Nanobody mutations against dihydroneopterin aldolase

Target, dihydroneopterin aldolase from Rhodospirillales (possibly one domain of it): MTSEKSAISGSQLTEQKLIVRDLTLSCNIGLTEEERLRPQRLKVNLELTLTPLPVLNDEIDETINYGILVKKVRNVCLQTKVKLLETLANDISETCFFDERIKAVHMRIEKLDRYPDVAGVGIEITRHRS
Starting nanobody, numbered sequentially from its first residue: EVQLVESGGGLVQPGGSLRLSCAASGFTLSDYGMSWVRQAPGKGLEWVSYIFGSRGYTNYADSVKGRFTISRDNSKNTLYLQMNSLRAEDTASYYCARNLGYQNKYSVWGQGTLVTVSS

A model of the two together, with the target as the first chain:
């Protein structure tokens, strides 16, 4: 158990988040089957709290691949047939725990087209890995 | 102890169908992403299909999309791969694997079951 600090200038990485801002998705959700046949625009904002991991060798496995994250979120939206935005948000947050280094997910998801006089209506949740 | 045990492999004619099973023990299948991965004789590993989440969202390799269906039965803690319209190039050992969720990394592997598609 030996600490070697010579390669790092004495500062320590203590908090790290991965941010996905304003991801716009077309999802087939709604209370009726007819609503689910017509895509609705959703705006998704994610903040993932990570185990702080030093990047020492410039290798992708030293960090979270945000391309994989975004593809997984899109895949949930493409396949979903759920009725409620709350259910979709839970499913998206489950997929965000795809890497064990992700400790928490903070997410806002908003319907953009539900009401002509409302810019967005949605939910905001935070989930921690048990 | 954590185990995955595949079954259902065998010899089948081109155009035929086969259903593979993977019994899981020591963990709850629906808590993890699960994959089918195959290895043709003398070749490397090829990811085939993936299922994850409480609702069972799925994804498929382009080479099998429309022909293969991944599913699970949570009451039996068992993963399935329904393979239809089989082709000679589908000949491989098929493995069920528990995903680590990063770049198709896997924490648990089954022993594999051989599928041979031949006239």
């Amino acid at each position: 158990m030996t600490s070697e600090k010579s390669a790092i200038s004495g500062s320590q990485l203590t908090e790290q988040k991965l941010i996905v801002r304003d991801l716009t998705l077309s999802c087939n959700i709604g209370l009726t089957e007819e609503e689910r046949l017509r895509p609705q625009r959703l705006k998704v904002n994610l903040e993932l709290t990570l185990t702080p991991l030093p990047v020492l060798n410039d290798e992708i496995d030293e960090t979270i691949n945000y391309g994989i994250l975004v593809k997984k979120v899109r895949n949930v939206c493409l396949q979903t047939k759920v009725k409620l935005l709350e259910t979709l948000a839970n499913d998206i947050s489950e997929t965000c725990f795809f890497d064990e280094r992700i400790k928490a997910v903070h997410m806002r998801i908003e319907k953009l087209d539900r009401y002509p006089d409302v810019a967005g209506v949605g939910i905001e949740i935070t989930r921690h890995r048990s | 102890e954590v185990q995955l045990v595949e079954s259902g492999g065998g010899l089948v004619q081109p155009g035929g169908s086969l259903r593979l099973s993977c019994a899981a023990s020591g963990f709850t299948l629906s808590d993890y992403g699960m994959s089918w991965v195959r290895q043709a004789p003398g070749k490397g590993l090829e990811w085939v299909s993936y299922i994850f989440g409480s609702r069972g969202y799925t994804n498929y390799a382009d080479s099998v999309k429309g022909r293969f269906t991944i599913s699970r039965d949570n009451s039996k803690n068992t993963l399935y791969l329904q393979m239809n319209s089989l082709r000679a190039e589908d000949t491989a050992s098929y493995y069920c694997a528990r995903n680590l969720g990063y770049q198709n990394k896997y924490s648990v592997w089954g022993q594999g079951t051989l599928v041979t598609v031949s006239s």

None of the binders described here was made or tested; their structures and the effects on binding are all computed.

1. The first candidate carried N to E at position 99, in CDR3. The binder's N99 had no steady contact with the target. Binding was evaluated by prediction for N to E at position 99, which helped binding, so this candidate became the parent. E99 came only lightly against K72, on a target helix. Nearby, the binder's Q103 gained a hydrogen bond to the backbone of the target's T63 and contact with N65. An acidic side chain near a lysine is a favorable pairing of charges, which may be part of the reason.

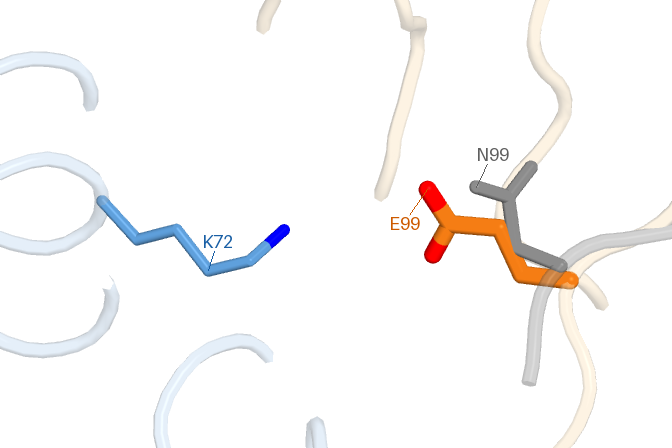
Close-up of N to E at position 99, with the old side chain in gray, the new one in orange and the target's K72 in blue. Here and below, any dashes link polar atoms that lie close in one sampled model; the text counts only contacts that most of the models share.

2. Two mutations were made together: G to I at position 33 in CDR1, and G to R at position 101 in CDR3. G33 had no steady contact with the target, while G101 made backbone-to-backbone hydrogen bonds with the target's D99 and E100. Comment attached to the pair: predicted to help binding. It was the new parent. I33 now rested against the target's K72 and F98. The binder's R101 lay along D99, E100 and R101 of the target, with a salt bridge to E100, although the two arginines brought like charges close together. A greasy contact and a charge pairing were both added, and either could account for the gain.

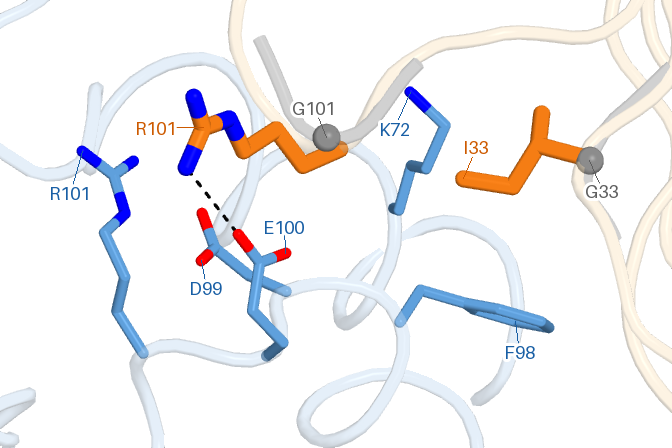
Close-up of G to I at position 33 and G to R at position 101, the old binder laid onto the new pose, with the target's K72, F98, D99, E100 and R101.

3. This candidate had S to I at position 54, in CDR2. S54 held the target's E94 with two hydrogen bonds, one from its backbone and one from its side chain. If S to I at position 54 were made, binding of this binder to the target would probably be untouched, and the parent was kept. I54 retained the backbone hydrogen bond to E94 but had no side-chain one. The surviving backbone bond may be why the loss cost so little.

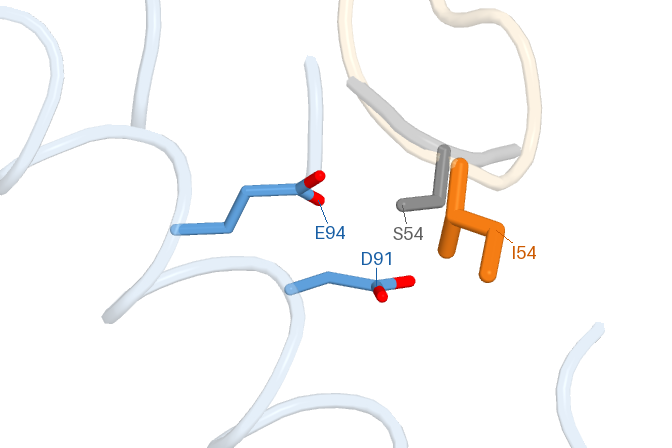
Close-up of S to I at position 54, with the target's D91 and E94.

4. Here two CDR3 residues became acidic: R to E at position 101 and Q to E at position 103. The binder's R101 lay against the target's D99, E100 and R101 and formed the salt bridge with E100. Q103 touched D61 and made a hydrogen bond to its backbone. Binding was evaluated by prediction for the two mutations together, which badly hurt binding, and the parent stayed in place. The model could not settle on a reliable placement for this binder, so no new contacts can be described. E101 would put a negative charge where the target already has D99 and E100, a likely source of repulsion, but the two mutations were not separated.

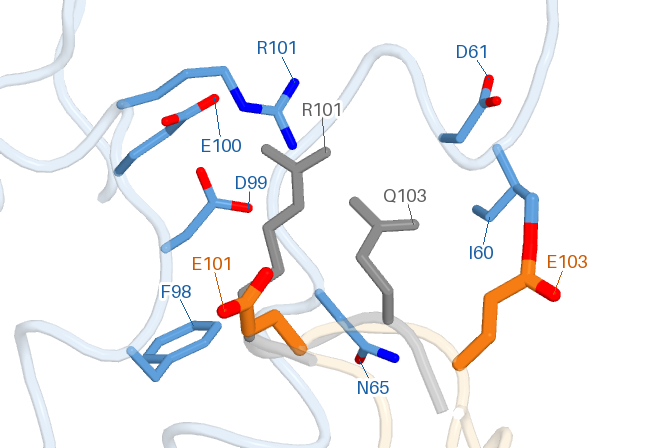
Close-up of R to E at position 101 and Q to E at position 103, with target residues including D61, D99, E100 and R101.

5. The mutation was Y to D at position 32, in CDR1. Y32 sat at the margin of the interface, only grazing the target's F98. Comment attached to Y to D at position 32: predicted not to matter for binding. The parent did not change. D32 grazed F98 in the same slight way, and the binder's Y102 gained a backbone-to-backbone hydrogen bond with N65. A side chain with so little contact probably had little to lose.

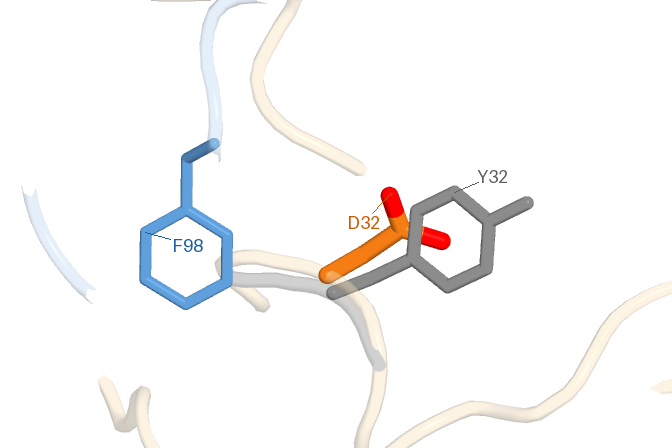
Close-up of Y to D at position 32, with the target's F98.

6. Three positions were cut back to glycine: I to G at position 33, F to G at position 52 and R to G at position 101. I33 rested on the target's K72 and F98; F52, in CDR2, covered K72, V76, T95 and F98; the binder's R101 paired with E100. If these three mutations were made, binding of this binder to the target would probably be severely compromised, so the candidate was dropped. The binder shifted on the target. G33 and G52 had no steady contact, and G101 kept only a backbone-to-backbone hydrogen bond with E100. The salt bridge between the binder's E99 and K72 was also lost, while T58, N59 and Y60 picked up hydrogen bonds to Q79, N75 and K71. Those bonds probably could not replace the lost greasy and charged side chains, though the share of each mutation is unknown.

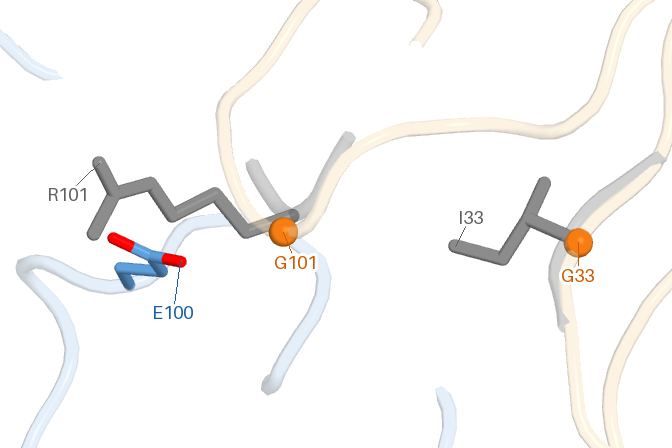
Close-up of I to G at position 33 and R to G at position 101, the old binder laid onto the new pose, with the target's E100.

7. Two CDR2 mutations were combined: F to L at position 52 and R to H at position 55. F52 covered the target's K72, V76, T95 and F98. R55 lay against V82 and D91 and formed a salt bridge with D91. Binding was evaluated by prediction for the pair, which hurt binding severely, leaving the parent as it was. The binder could not be placed with confidence. Histidine is mostly uncharged at neutral pH and so a weaker partner for D91, a plausible cause, but this candidate cannot tell the two mutations apart.

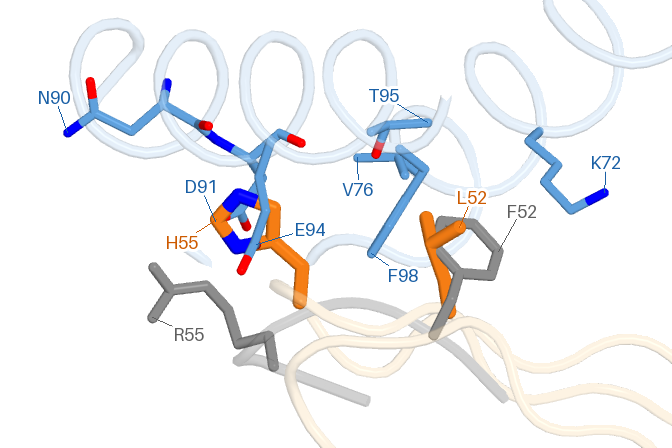
Close-up of F to L at position 52 and R to H at position 55, the variant laid onto the earlier design's pose, with target residues including K72, V76, D91, T95 and F98.

8. Three CDR2 mutations came together: G to Y at position 53, R to L at position 55 and N to F at position 59. G53 brushed the target's E94 and F98, N59 brushed N75, and R55 held D91 through its salt bridge. Comment attached to the three mutations: predicted to hurt binding badly. The parent was retained. No dependable binding mode emerged for the variant. Leucine cannot pair with the charge of D91, which may have contributed, but the two added aromatic side chains could also be to blame.

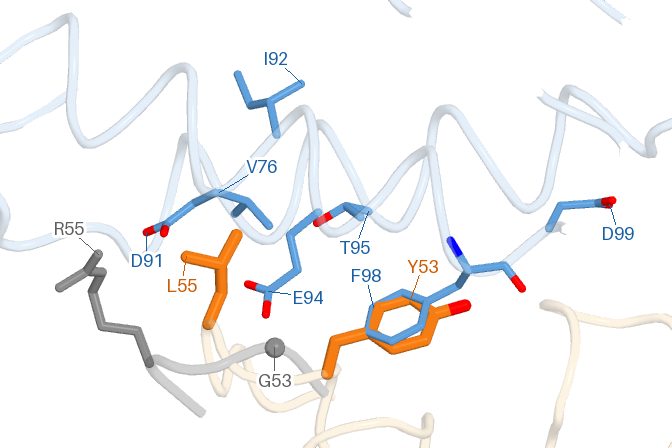
Close-up of G to Y at position 53 and R to L at position 55, the variant laid onto the earlier design's pose, with target residues including D91, E94 and F98.

9. This candidate had T to V at position 58, in CDR2. In the parent, T58 reached the target's N75 and Q79 through backbone hydrogen bonds. If T to V at position 58 were made, binding of this binder to the target would probably be untouched, and the mutation was not carried forward. V58 made the same backbone hydrogen bonds. Since the backbone did the work in both cases, the small change of side chain probably had little effect.

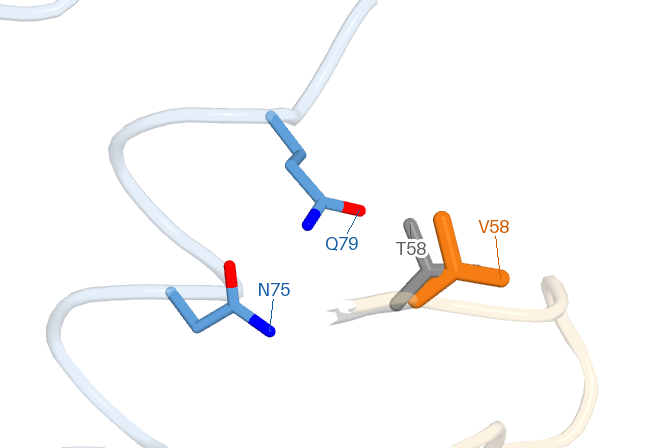
Close-up of T to V at position 58, with the target's N75 and Q79.

10. Two arginines were replaced: R to L at position 55 and R to S at position 101. R55 paired with the target's D91, and the binder's R101 with E100. Binding was evaluated by prediction for the double mutation, which hurt binding by a wide margin, and the parent was unchanged. The model again gave no trustworthy position for the binder. Both mutations remove a positive charge facing an acidic residue, which probably weakened the interface, but their effects cannot be divided.

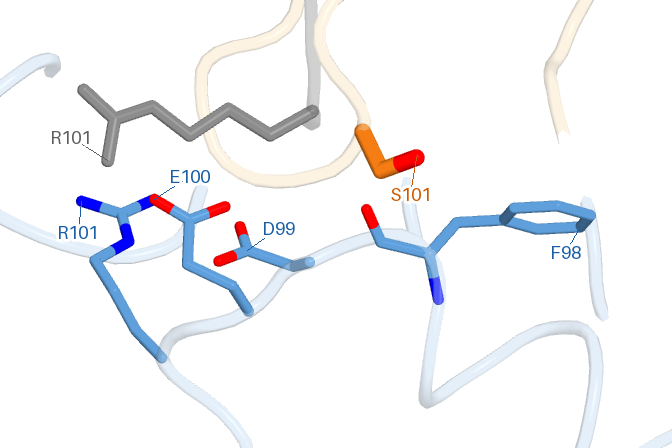
Close-up of R to S at position 101, the variant laid onto the earlier design's pose, with the target's F98, D99, E100 and R101.

11. Position 58 was changed again, this time T to Y. T58 still offered its backbone hydrogen bonds to the target's N75 and Q79. Comment attached to T to Y at position 58: predicted to help binding. This candidate replaced the parent. Y58 kept both backbone hydrogen bonds and also laid its side chain against Q79. The larger aromatic surface is the likely reason for the gain.

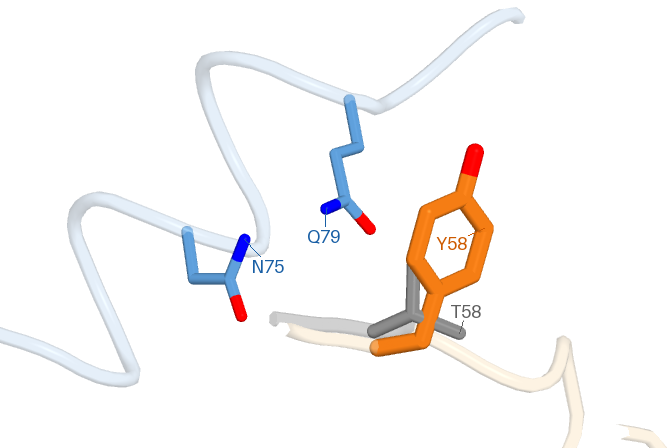
Close-up of T to Y at position 58, with the target's N75 and Q79.

12. The mutation was R to K at position 55, which keeps the positive charge. R55 touched the target's V82 and D91 and made the salt bridge with D91. If R to K at position 55 were made, binding of this binder to the target would probably be compromised, so R55 remained in the parent. K55 showed the same contacts and the same salt bridge, and F52 even gained contact with N75. The contacts therefore do not explain the loss.

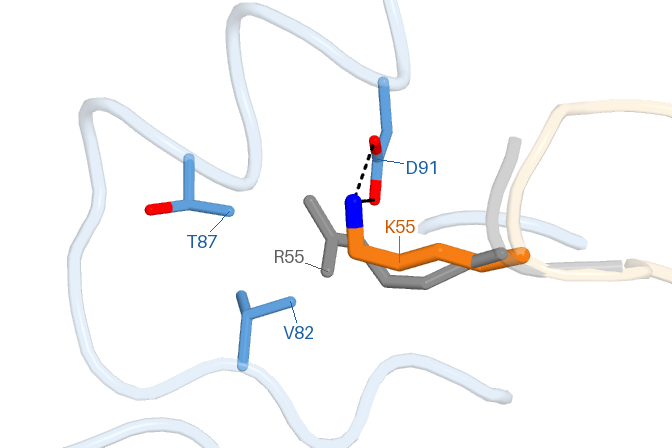
Close-up of R to K at position 55, with the target's V82, T87 and D91.

13. Two CDR2 mutations were paired: G to W at position 53 and N to G at position 59. G53 only brushed the target's E94 and F98, and N59 only brushed N75. Binding was evaluated by prediction for this pair, which hurt binding, and the parent was not replaced. W53 made a hydrogen bond to E94, while G59 still brushed N75. Around them, I33 lost K72, F52 lost V76 and S54 lost its backbone hydrogen bond to E94. The bulk of tryptophan may have disturbed these neighbors, although N to G at position 59 was not tested separately.

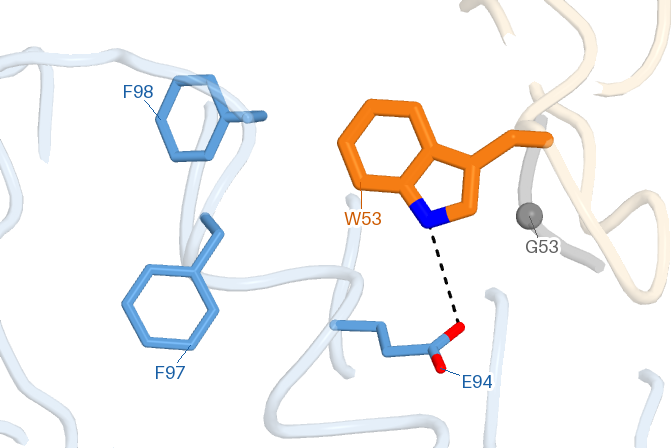
Close-up of G to W at position 53, with the target's E94, F97 and F98.

14. Three mutations were combined: F to L at position 52, Q to T at position 103 and N to G at position 104. F52 covered the target's K72, V76, T95 and F98. Q103 touched D61 and hydrogen-bonded to its backbone, and N104 just reached I68. Comment attached to the three mutations: predicted to help binding. They were carried into a new parent. L52 kept K72, T95 and F98 but not V76, and T103 and G104 each had only slight contact with I68. These contacts are fewer, not more, so they do not explain the gain.

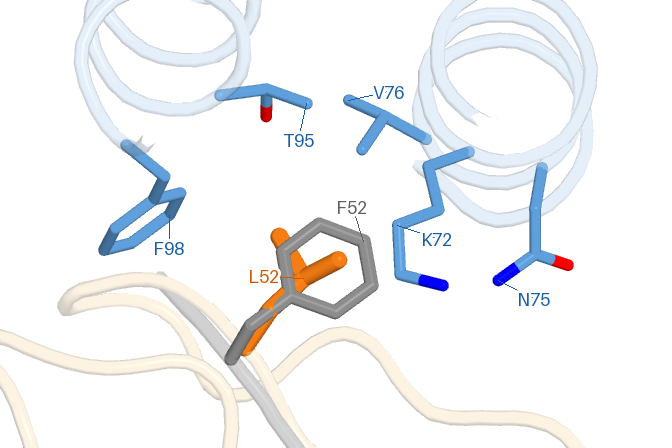
Close-up of F to L at position 52, with the target's K72, N75, V76, T95 and F98.

15. This candidate combined L to V at position 29 and S to I at position 30, both in CDR1, with L to Y at position 100 in CDR3. L29 and L100 had no steady contact with the target, and S30 only skimmed F98. If these three mutations were made, binding of this binder to the target would probably be improved, and the candidate became the parent. V29 and Y100 still had no steady contact, and I30 skimmed F98 as before. The one gain was contact between T103 and D61, too little to explain the result with any certainty.

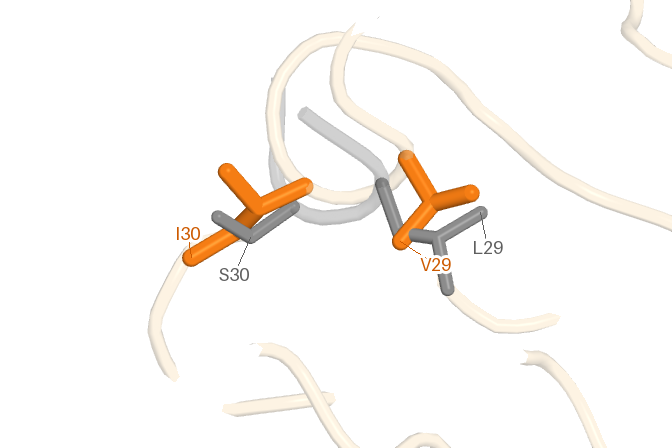
Close-up of L to V at position 29 and S to I at position 30, where no target residue is close enough to be drawn.

16. Three CDR2 residues were changed: S to N at position 54, Y to G at position 57 and Y to P at position 58. S54 bound the target's E94 through backbone and side chain. Y57 lay against V76, Q79, T80 and D91, with hydrogen bonds to T80 and D91, and Y58 held N75 and Q79. Binding was evaluated by prediction for the three mutations, which hurt binding heavily, so the parent stood. The variant had no pose that could be relied on. Glycine removes the whole aromatic side chain of Y57, a likely loss, but the separate contributions are unknown.

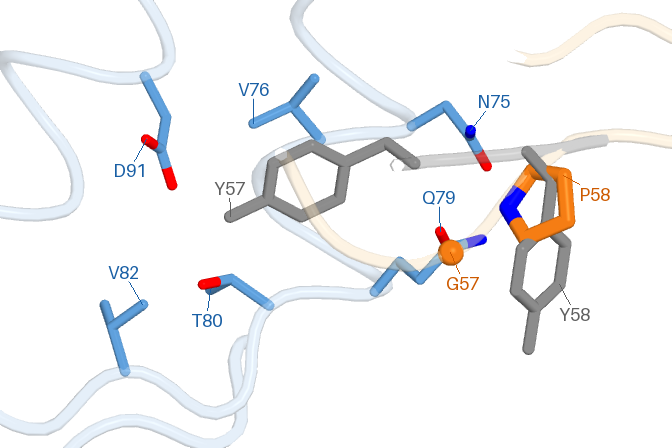
Close-up of Y to G at position 57 and Y to P at position 58, the variant laid onto the earlier design's pose, with target residues including N75, Q79, T80 and D91.

The best design overall was the fifteenth candidate, predicted to bind far better than the starting nanobody.

Final design: EVQLVESGGGLVQPGGSLRLSCAASGFTVIDYIMSWVRQAPGKGLEWVSYILGSRGYYNYADSVKGRFTISRDNSKNTLYLQMNSLRAEDTASYYCAREYRYTGKYSVWGQGTLVTVSS

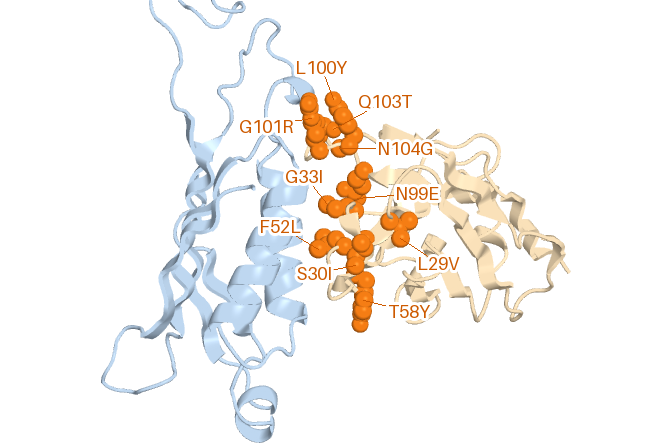
The whole final complex, with the target in pale blue, the binder in pale orange and the side chains that differ from the start as orange spheres.

What this target wants from a binder

The predictions favor positive charge at two binder positions facing acidic residues. R55 meets the target's D91, and even lysine was predicted to be worse there. R101 meets E100; glutamate, glycine and serine all appeared in failed combinations, so arginine is the safer choice, though none was tested alone. The opposite pairing suits K72, which E99 engages by a salt bridge in the final design.

Between these charges, the predictions favor greasy side chains at positions 33 and 52, against K72 and F98. Isoleucine served at 33, and both phenylalanine and leucine were workable at 52. Y57 is best kept for its contacts with T80 and D91, and tyrosine at 58 adds contact with Q79 that threonine and valine lacked. Y102, never mutated, touches I68, L69, K72 and D99.

Some positions look forgiving: isoleucine at 54 and aspartate at 32 changed little. Large aromatic residues at 53 are best avoided, with some doubt, because they were tried only alongside other mutations. The gains from the groups at 52, 103 and 104 and at 29, 30 and 100 are useful as sets, but the contacts do not show which members matter.